Shaping a nanobody against UPF0201 protein ENU61_02145

Our starting design was a nanobody that sat with its CDR2, CDR3 and some framework against a patch of helix and loop on ENU61_02145, a UPF0201 protein from a Nitrososphaeria archaeon. Every structure and binding outcome here was a computational prediction, not a measurement.

The target: MYIKYFYSPFIYVMTGGMKIRIEAEVYPTESSEKVIQAAKNLFPTINFYLEDRGGVQIVVGEGAGLESLENLKNMFRNRRIRAAARSILRQSNLNGRMVFHMNKQAAYARQASFTEPFTESPLPPIKVEVEADDIDKLIEWLTE

The starting nanobody: EVQLVESGGGLVQAGGSLRLSCVASGITVSDSSLAWYRQPPGNERDWVATIFESISVYADSVKGRFTVSRDNAKNTLYLQMNSLEPEDTATYYCWDEESDIWGQGTLVTVSS

Predicted complex (target, then binder):
């Protein structure tokens, strides 16, 4: 019998050191179901749930291993934006930790589109945080 | 058909500035993944900068000196190059990732 928890240490250490955490703020004017669907469109193998942080609703998901990024990898290839993705992701690497932001509206429409946090967009982005032993190799694989 | 035409290259003294242009047809620059590359004499083509949607990213060697931008009304990509150094001497190319089309290049020579 095995029980899997939301952000348990088991996910943290199970798959060669690679883990992913996804967060998307839900504005009061948004549907939490649509925000979950947007995140699920990018990361279909991750289960998402709602957290309440001081009155702010956050969609949260955690995963581990390369399978959690396979769909995103396919989306970069299918849209022919692998070189752009590689360049953007390489700028986000901080000591084994990579943080990037995806456009929520594009994700709902099943498109992988990068955005900047806290600027110009009417809606907050989908924040993606990845930790791995070798982020450079992960980026190379993700954008090949 | 996609066409990219660079211009604005020339001879400039170290410390100087130039702005390169890349006029596009067959694509819309606001929707495209576009990049600048450069090929120093006798060397391979090196990535300089990328602009995609709201994000611009730069090679370490040019950060703080070069700025990529676009003018959607003119369907034109720009590279503003400041504080130029002799090591910036190269033929500069724009590239559209989706079509895999390159421009013909524009030569930049930075004299000491």
């Amino acid at each position: 019998m095995y029980i899997k928890y939301f952000y348990s240490p088991f996910i943290y250490v199970m798959t060669g050191g690679m883990k992913i955490r996804i967060e998307a703020e839900v504005y009061p004017t948004e549907s939490s179901e649509k925000v979950i669907q947007a995140a699920k469109n990018l990361f279909p193998t991750i289960n998402f749930y709602l957290e309440d942080r001081g009155g702010v609703q956050i969609v949260v998901g955690e995963g581990a291993g390369l399978e959690s990024l396979e769909n995103l990898k396919n989306m970069f290839r299918n849209r022919r934006i692998r070189a752009a993705a590689r360049s953007i992701l390489r700028q986000s690497n901080l000591n084994g930790r990579m943080v990037f932001h995806m456009n929520k509206q594009a994700a709902y429409a099943r498109q992988a589109s990068f955005t900047e946090p806290f600027t110009e967009s009417p809606l907050p982005p989908i924040k993606v945080e990845v930790e791995a032993d070798d982020i450079d190799k992960l980026i190379e694989w993700l954008t090949e | 058909e996609v066409q990219l035409v660079e211009s604005g290259g020339g001879l400039v003294q170290a410390g100087g500035s130039l702005r390169l242009s890349c006029v596009a047809s067959g694509i819309t620059v606001s929707d495209s993944s576009l990049a600048w590359y450069r090929q120093p004499p006798g060397n391979e083509r090196d990535w300089v900068a990328t602009i995609f949607e709201s994000i611009s990213v730069y090679a370490d060697s040019v950060k703080g000196r070069f700025t990529v931008s676009r003018d959607n009304a003119k369907n034109t990509l720009y590279l503003q190059m400041n504080s130029l150094e002799p090591e910036d001497t190269a033929t500069y190319y724009c590239w559209d990732e989706e079509s895999d089309i390159w421009g013909q290049g524009t030569l930049v020579t930075v004299s000491s």

Numbering is sequential along each chain and follows no antibody scheme. The nanobody's Trp47, Thr50, Phe52, Ile55, Val57 and Trp95 lay along the target's largely helical stretch from Arg79 to Gln91, with Phe52 and Ile55 also reaching its loop at Phe114. Its Glu53, Glu97 and Glu98 added polar contacts.

1. With glycine in place of Ser54, predicted binding was about the same. This CDR2 serine had only grazed target Phe114, Thr115 and Glu116, and glycine still grazed Glu116, so there was apparently little to lose. The starting design remained the current lead.

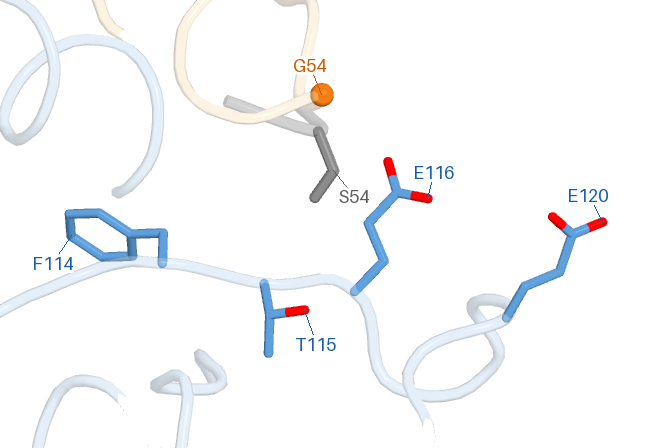
Glycine in place of Ser54 beside target Phe114, Thr115 and Glu116, with old side chains gray, new ones orange and target residues blue. The close-ups each come from a single predicted structure, whose polar contacts are dashed; the text follows the consensus of the predictions, so the two can differ.

2. Phenylalanine in place of Ile55, with threonine in place of Glu98, was predicted to bind far worse. Ile55 had nestled between target Ile88 and the Phe114 loop, while Glu98's backbone had hydrogen-bonded to target Arg80. The mutant had no reliable placement, and either swap could have been responsible.

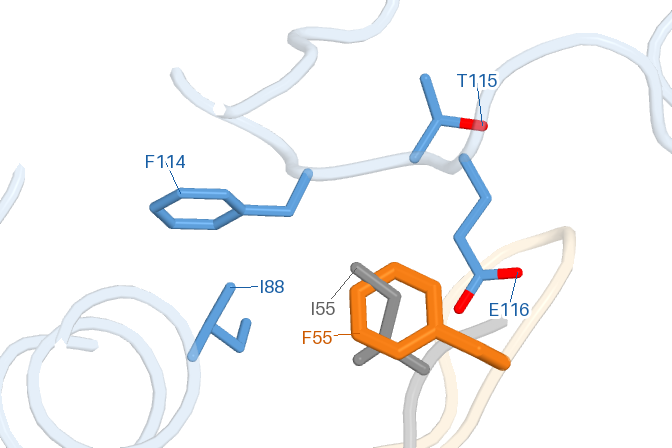
Phenylalanine in place of Ile55, with target Ile88 and Phe114 to Glu116.

3. Lysine in place of Glu53 and leucine in place of Glu97 made predicted binding much worse. Glu53 had formed a salt bridge with target Arg79, which lysine would probably repel. Glu97 had hydrogen-bonded to the backbone of target Arg82, Ala83 and Ala84, as a leucine side chain cannot. No convincing complex emerged.

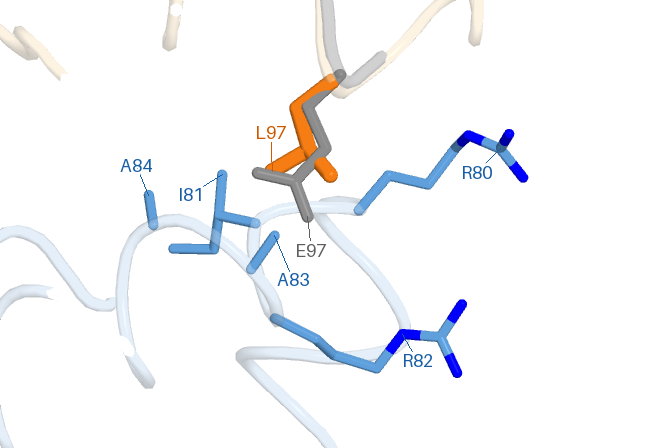
Leucine in place of Glu97, overlaid on the earlier pose beside target Arg80 to Ala84.

4. Threonine in place of Val57 left predicted binding essentially unchanged. Similar in shape to valine, it kept the packing against target Ser87, Ile88 and Gln91 and added a hydrogen bond to Ser87. Nanobody Lys63 lost its bond to target Gln91, perhaps offsetting that gain. The current lead stood.

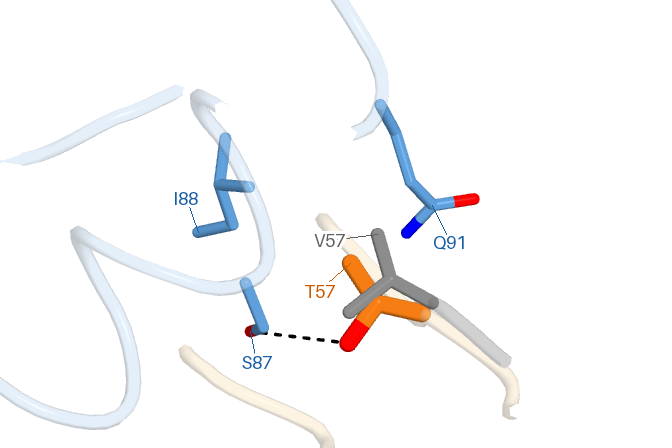
Threonine in place of Val57, facing target Ser87, Ile88 and Gln91.

5. The mutant with valine in place of Phe52 and alanine in place of Ser54 was predicted to bind worse. The ring had spanned target Arg79, Ile81, Ala84 and Phe114, whereas valine reached only Ala84. Since position 54 had tolerated glycine, that lost packing seemed the likelier cause.

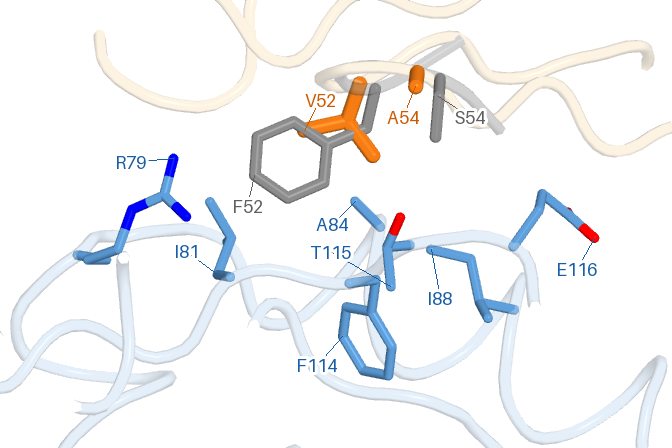
Valine in place of Phe52 and alanine in place of Ser54, near target Arg79, Ile81, Ala84 and Phe114.

6. Glutamine in place of Thr50 gave worse predicted binding. Both side chains rested on target Ala84, so the contacts did not explain the decline at this CDR2 position.

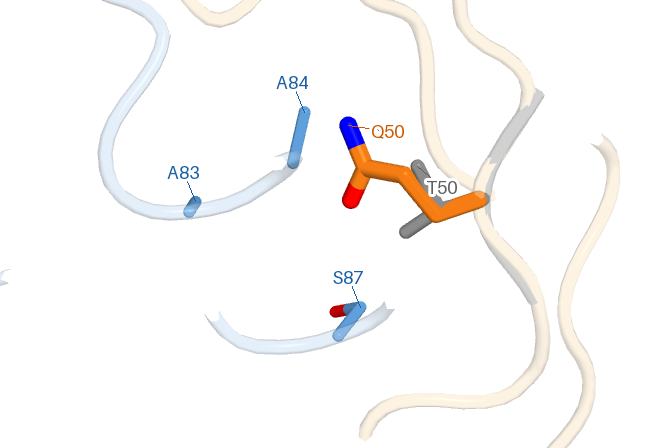
Glutamine in place of Thr50, beside target Ala83, Ala84 and Ser87.

7. With tryptophan in place of Phe52 and aspartate in place of Ser54, the nanobody was predicted to bind far worse. It found no dependable pose. The larger ring may have crowded target Ile81 and Ala84, or aspartate may have been unwelcome near the target's acidic Glu116.

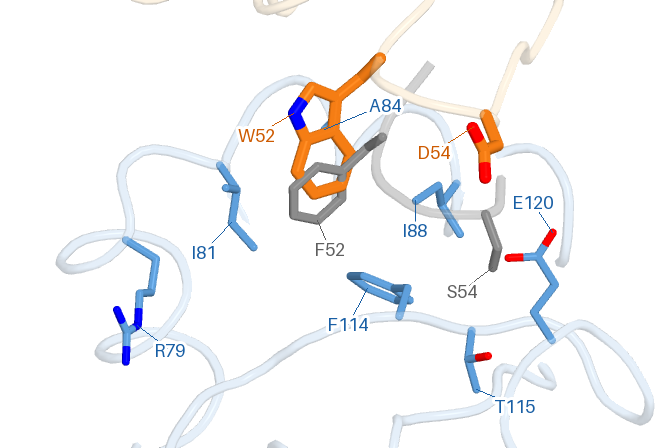
Tryptophan in place of Phe52 and aspartate in place of Ser54, near target Ile81, Ala84, Phe114 and Glu120.

8. Methionine in place of both Ile55 and Glu97 was predicted to bind much worse. Met55 kept isoleucine's partners, but Met97 lost the hydrogen bonds to the target backbone and lay against target Ile81 and Ser113. The nanobody shifted, gaining framework contacts through Tyr37 and Trp47 while Thr50 and Phe52 lost packing. That suggested Glu97 had been an anchor, though the swap was not isolated.

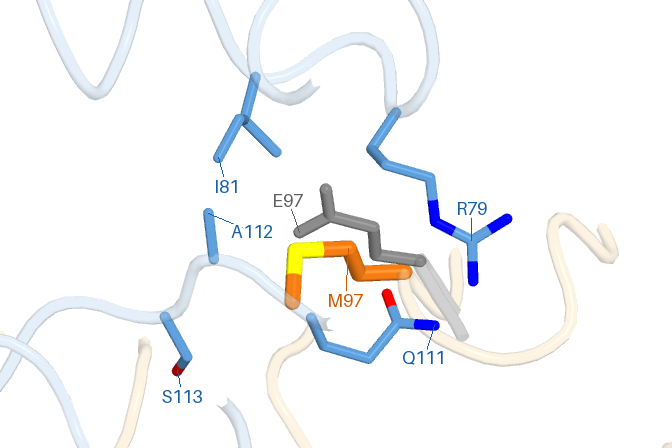
Methionine in place of Glu97 near target Ile81 and Ser113, with the old binder overlaid on the new pose.

9. Phenylalanine in place of Ile55, with threonine in place of Val57, was predicted to bind better, and this mutant became the current lead. The ring lay against target Ile88, Phe114, Thr115 and Glu116, and Thr57 again bonded to target Ser87. Nanobody Glu53 gained a hydrogen bond to the backbone of target Phe114, while nanobody Tyr58 and Lys63 lost theirs to target Gln91. Threonine alone had been neutral, so the ring may have filled this partly hydrophobic site better, possibly with threonine's help.

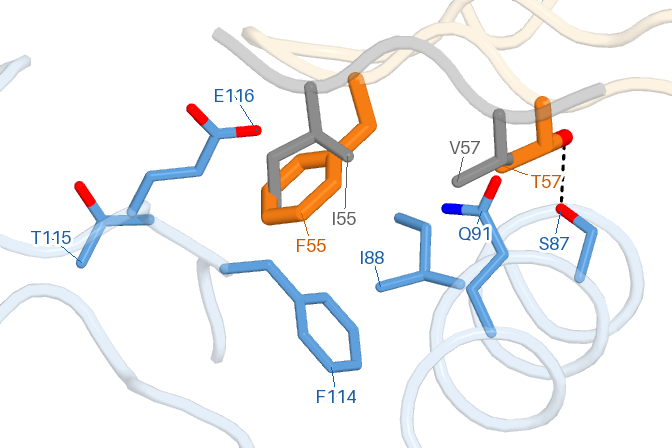
Phenylalanine in place of Ile55 and threonine in place of Val57, against target Ser87, Ile88, Gln91 and Phe114.

10. Tyrosine in place of Ser33 made predicted binding far worse. The small CDR1 serine had just brushed target Ala84, and the mutant could not be placed with confidence. There was probably no room for a ring.

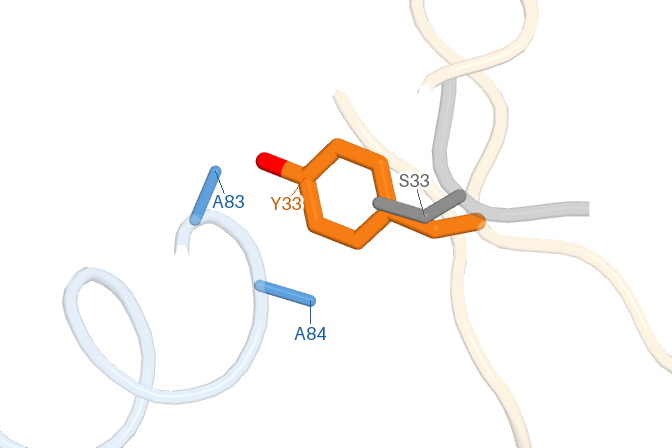
Tyrosine in place of Ser33, beside target Ala83 and Ala84.

11. For arginine in place of Thr57 and methionine in place of Tyr58, the prediction was much worse binding. Thr57 had fitted against the target helix, while Tyr58 had only skimmed target Gln91. With no credible pose to inspect, I can only suggest that arginine was too long.

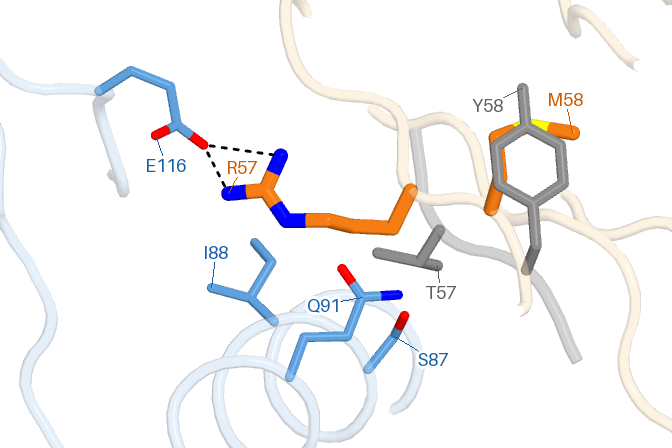
Arginine in place of Thr57 and methionine in place of Tyr58, near target Ser87, Ile88 and Gln91.

12. Leucine in place of Ser54, with tyrosine in place of Thr57, was also predicted to bind far worse. The pose was unresolved. Both swaps added bulk, one beside the target loop and one where threonine had bonded to target Ser87, so crowding was plausible at either site.

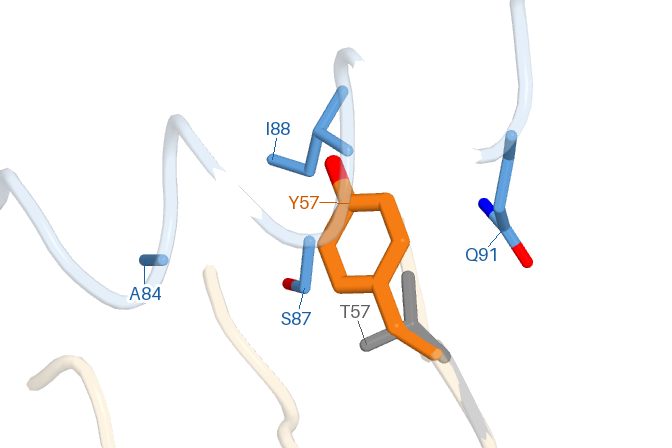
Tyrosine in place of Thr57, overlaid on the earlier pose beside target Ser87, Ile88 and Gln91.

13. Asparagine in place of Ser33 and threonine in place of Ser56 sharply worsened predicted binding. Asn33 lightly touched target Arg80 and Ile81 as well as Ala84, and position 56 still skimmed target Gln91. Such faint contacts did not account for so large a drop.

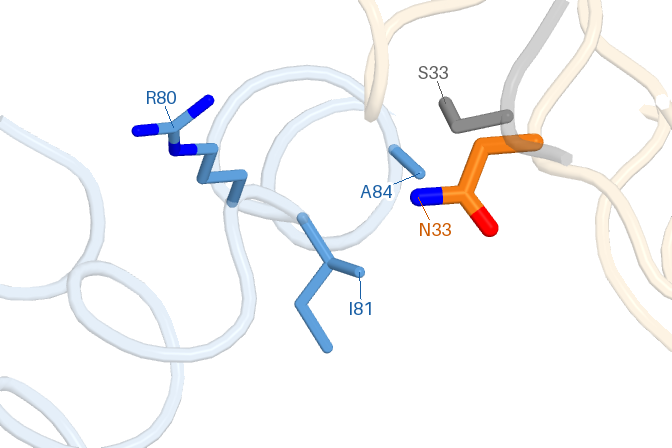
Asparagine in place of Ser33, with target Arg80, Ile81 and Ala84.

14. With alanine in place of both Ser32 and Ser33, the mutant was predicted to bind better and took over as the current lead. Position 32 had no consistent target contact before or after, while Ala33 brushed target Ile81 in addition to Ala84. A methyl group may have suited those nonpolar neighbours, but neither swap was tested alone.

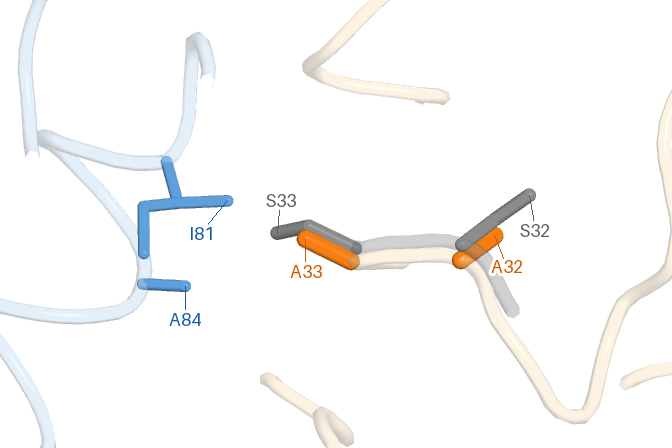
Alanine in place of Ser32 and Ser33, with target Ile81 and Ala84.

15. Glutamine in place of Glu98 improved predicted binding, and the swap joined the current lead. This CDR3 position kept its backbone hydrogen bond and packing with target Arg80, and added packing against target Ile81 and a bond to the backbone of target Arg79. Unlike charged glutamate, an amide can donate a hydrogen bond to a backbone carbonyl, which likely explained the gain.

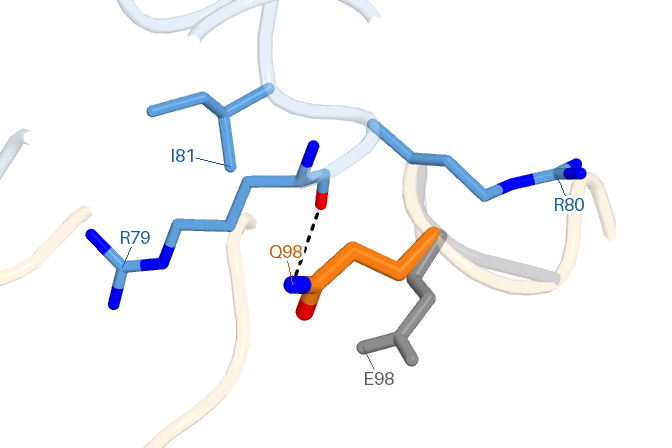
Glutamine in place of Glu98, beside target Arg79, Arg80 and Ile81.

16. Alanine in place of Phe52, with threonine in place of Ser54, was predicted to bind far worse. No trustworthy pose remained. Ser54 had been peripheral, but Phe52 had covered target Arg79, Ile81 and Ala84, so losing the ring was again the likelier problem.

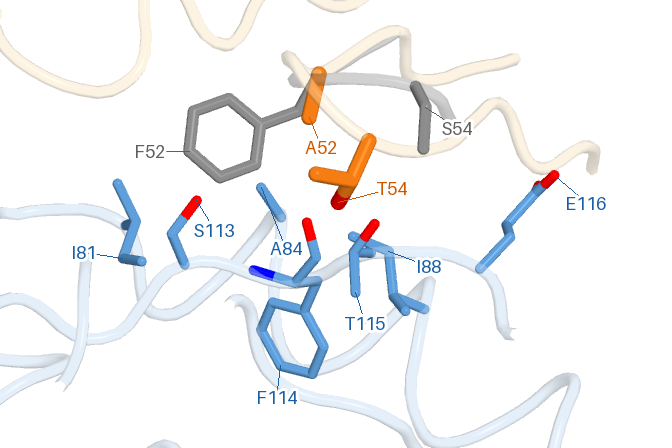
Alanine in place of Phe52 and threonine in place of Ser54, overlaid on the earlier pose near target Ile81, Ala84 and Phe114.

17. Arginine in place of Thr50 and isoleucine in place of Thr57 led to worse predicted binding. Arg50 kept contact with target Ala84, reached Ala83 and hydrogen-bonded to Ser87. However, Ile57 could not make threonine's bond to that serine, and nanobody Trp47 lost its packing there. Those losses may have outweighed the gains.

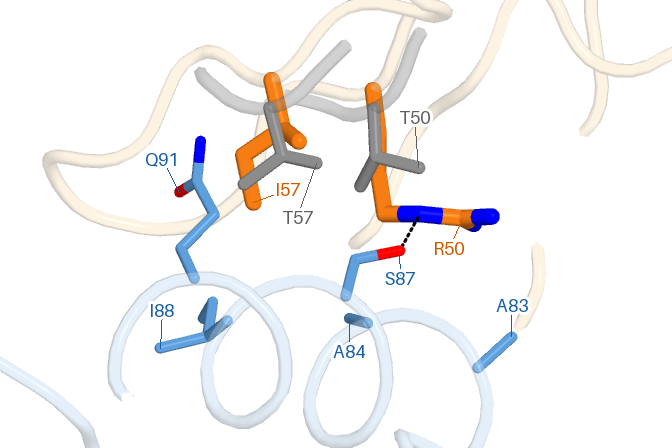
Arginine in place of Thr50 and isoleucine in place of Thr57, along target Ala83, Ala84, Ser87 and Ile88.

18. The mutant with isoleucine in place of Glu97 and aspartate in place of Gln98 was predicted to bind much worse. Its placement was uncertain. Both old side chains had hydrogen-bonded to the target backbone, and the swaps probably undid this, since isoleucine is nonpolar and aspartate lacks glutamine's donor.

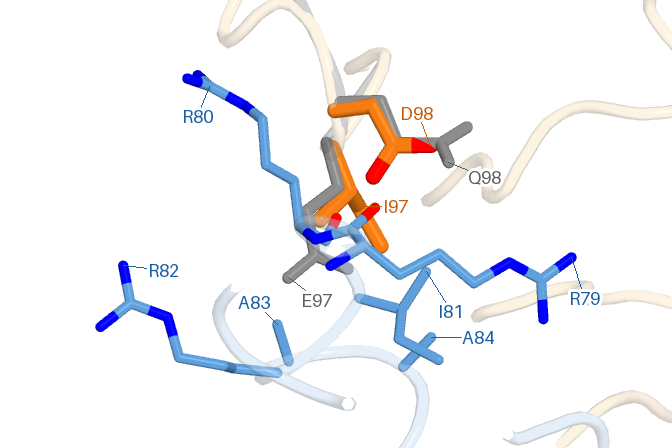
Isoleucine in place of Glu97 and aspartate in place of Gln98, beside target Arg79 to Ala84.

The best design overall was mutant 15, carrying Ala32, Ala33, Phe55, Thr57 and Gln98. It was predicted to bind far better than the start, with a confidently modelled interface.

Its sequence: EVQLVESGGGLVQAGGSLRLSCVASGITVSDAALAWYRQPPGNERDWVATIFESFSTYADSVKGRFTVSRDNAKNTLYLQMNSLEPEDTATYYCWDEQSDIWGQGTLVTVSS

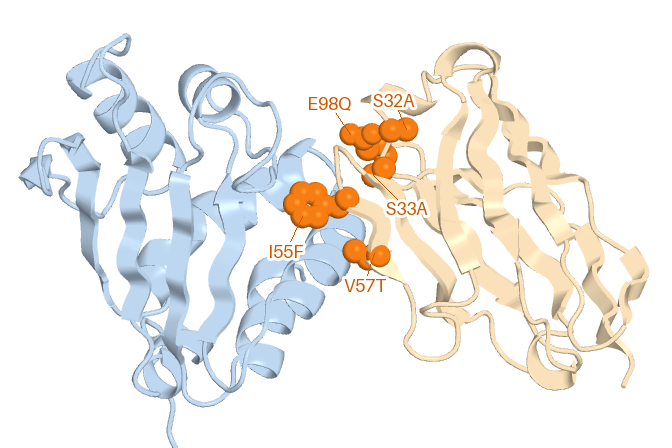
The final complex, with the target pale blue, the nanobody pale orange and the changed side chains as orange spheres.

So what did this target want? The predictions favored polar side chains that grip its backbone between Arg79 and Ala84: an accepting glutamate at nanobody position 97 and a donating glutamine at 98. In CDR2, they favored phenylalanines at 52 and 55 over the target's hydrophobic residues, and compact side chains such as threonine at 50 and 57 against its helix. Nanobody Glu53 paired with target Arg79, nanobody Trp47 and Trp95 supplied further packing, and alanines at 32 and 33 were favored as a pair.

The predictions argued against bulk at nanobody positions 33, 50 and 57, resizing the ring at 52, reversing the charge at 53, and hydrophobic replacements at 97, though most of those warnings came from paired swaps.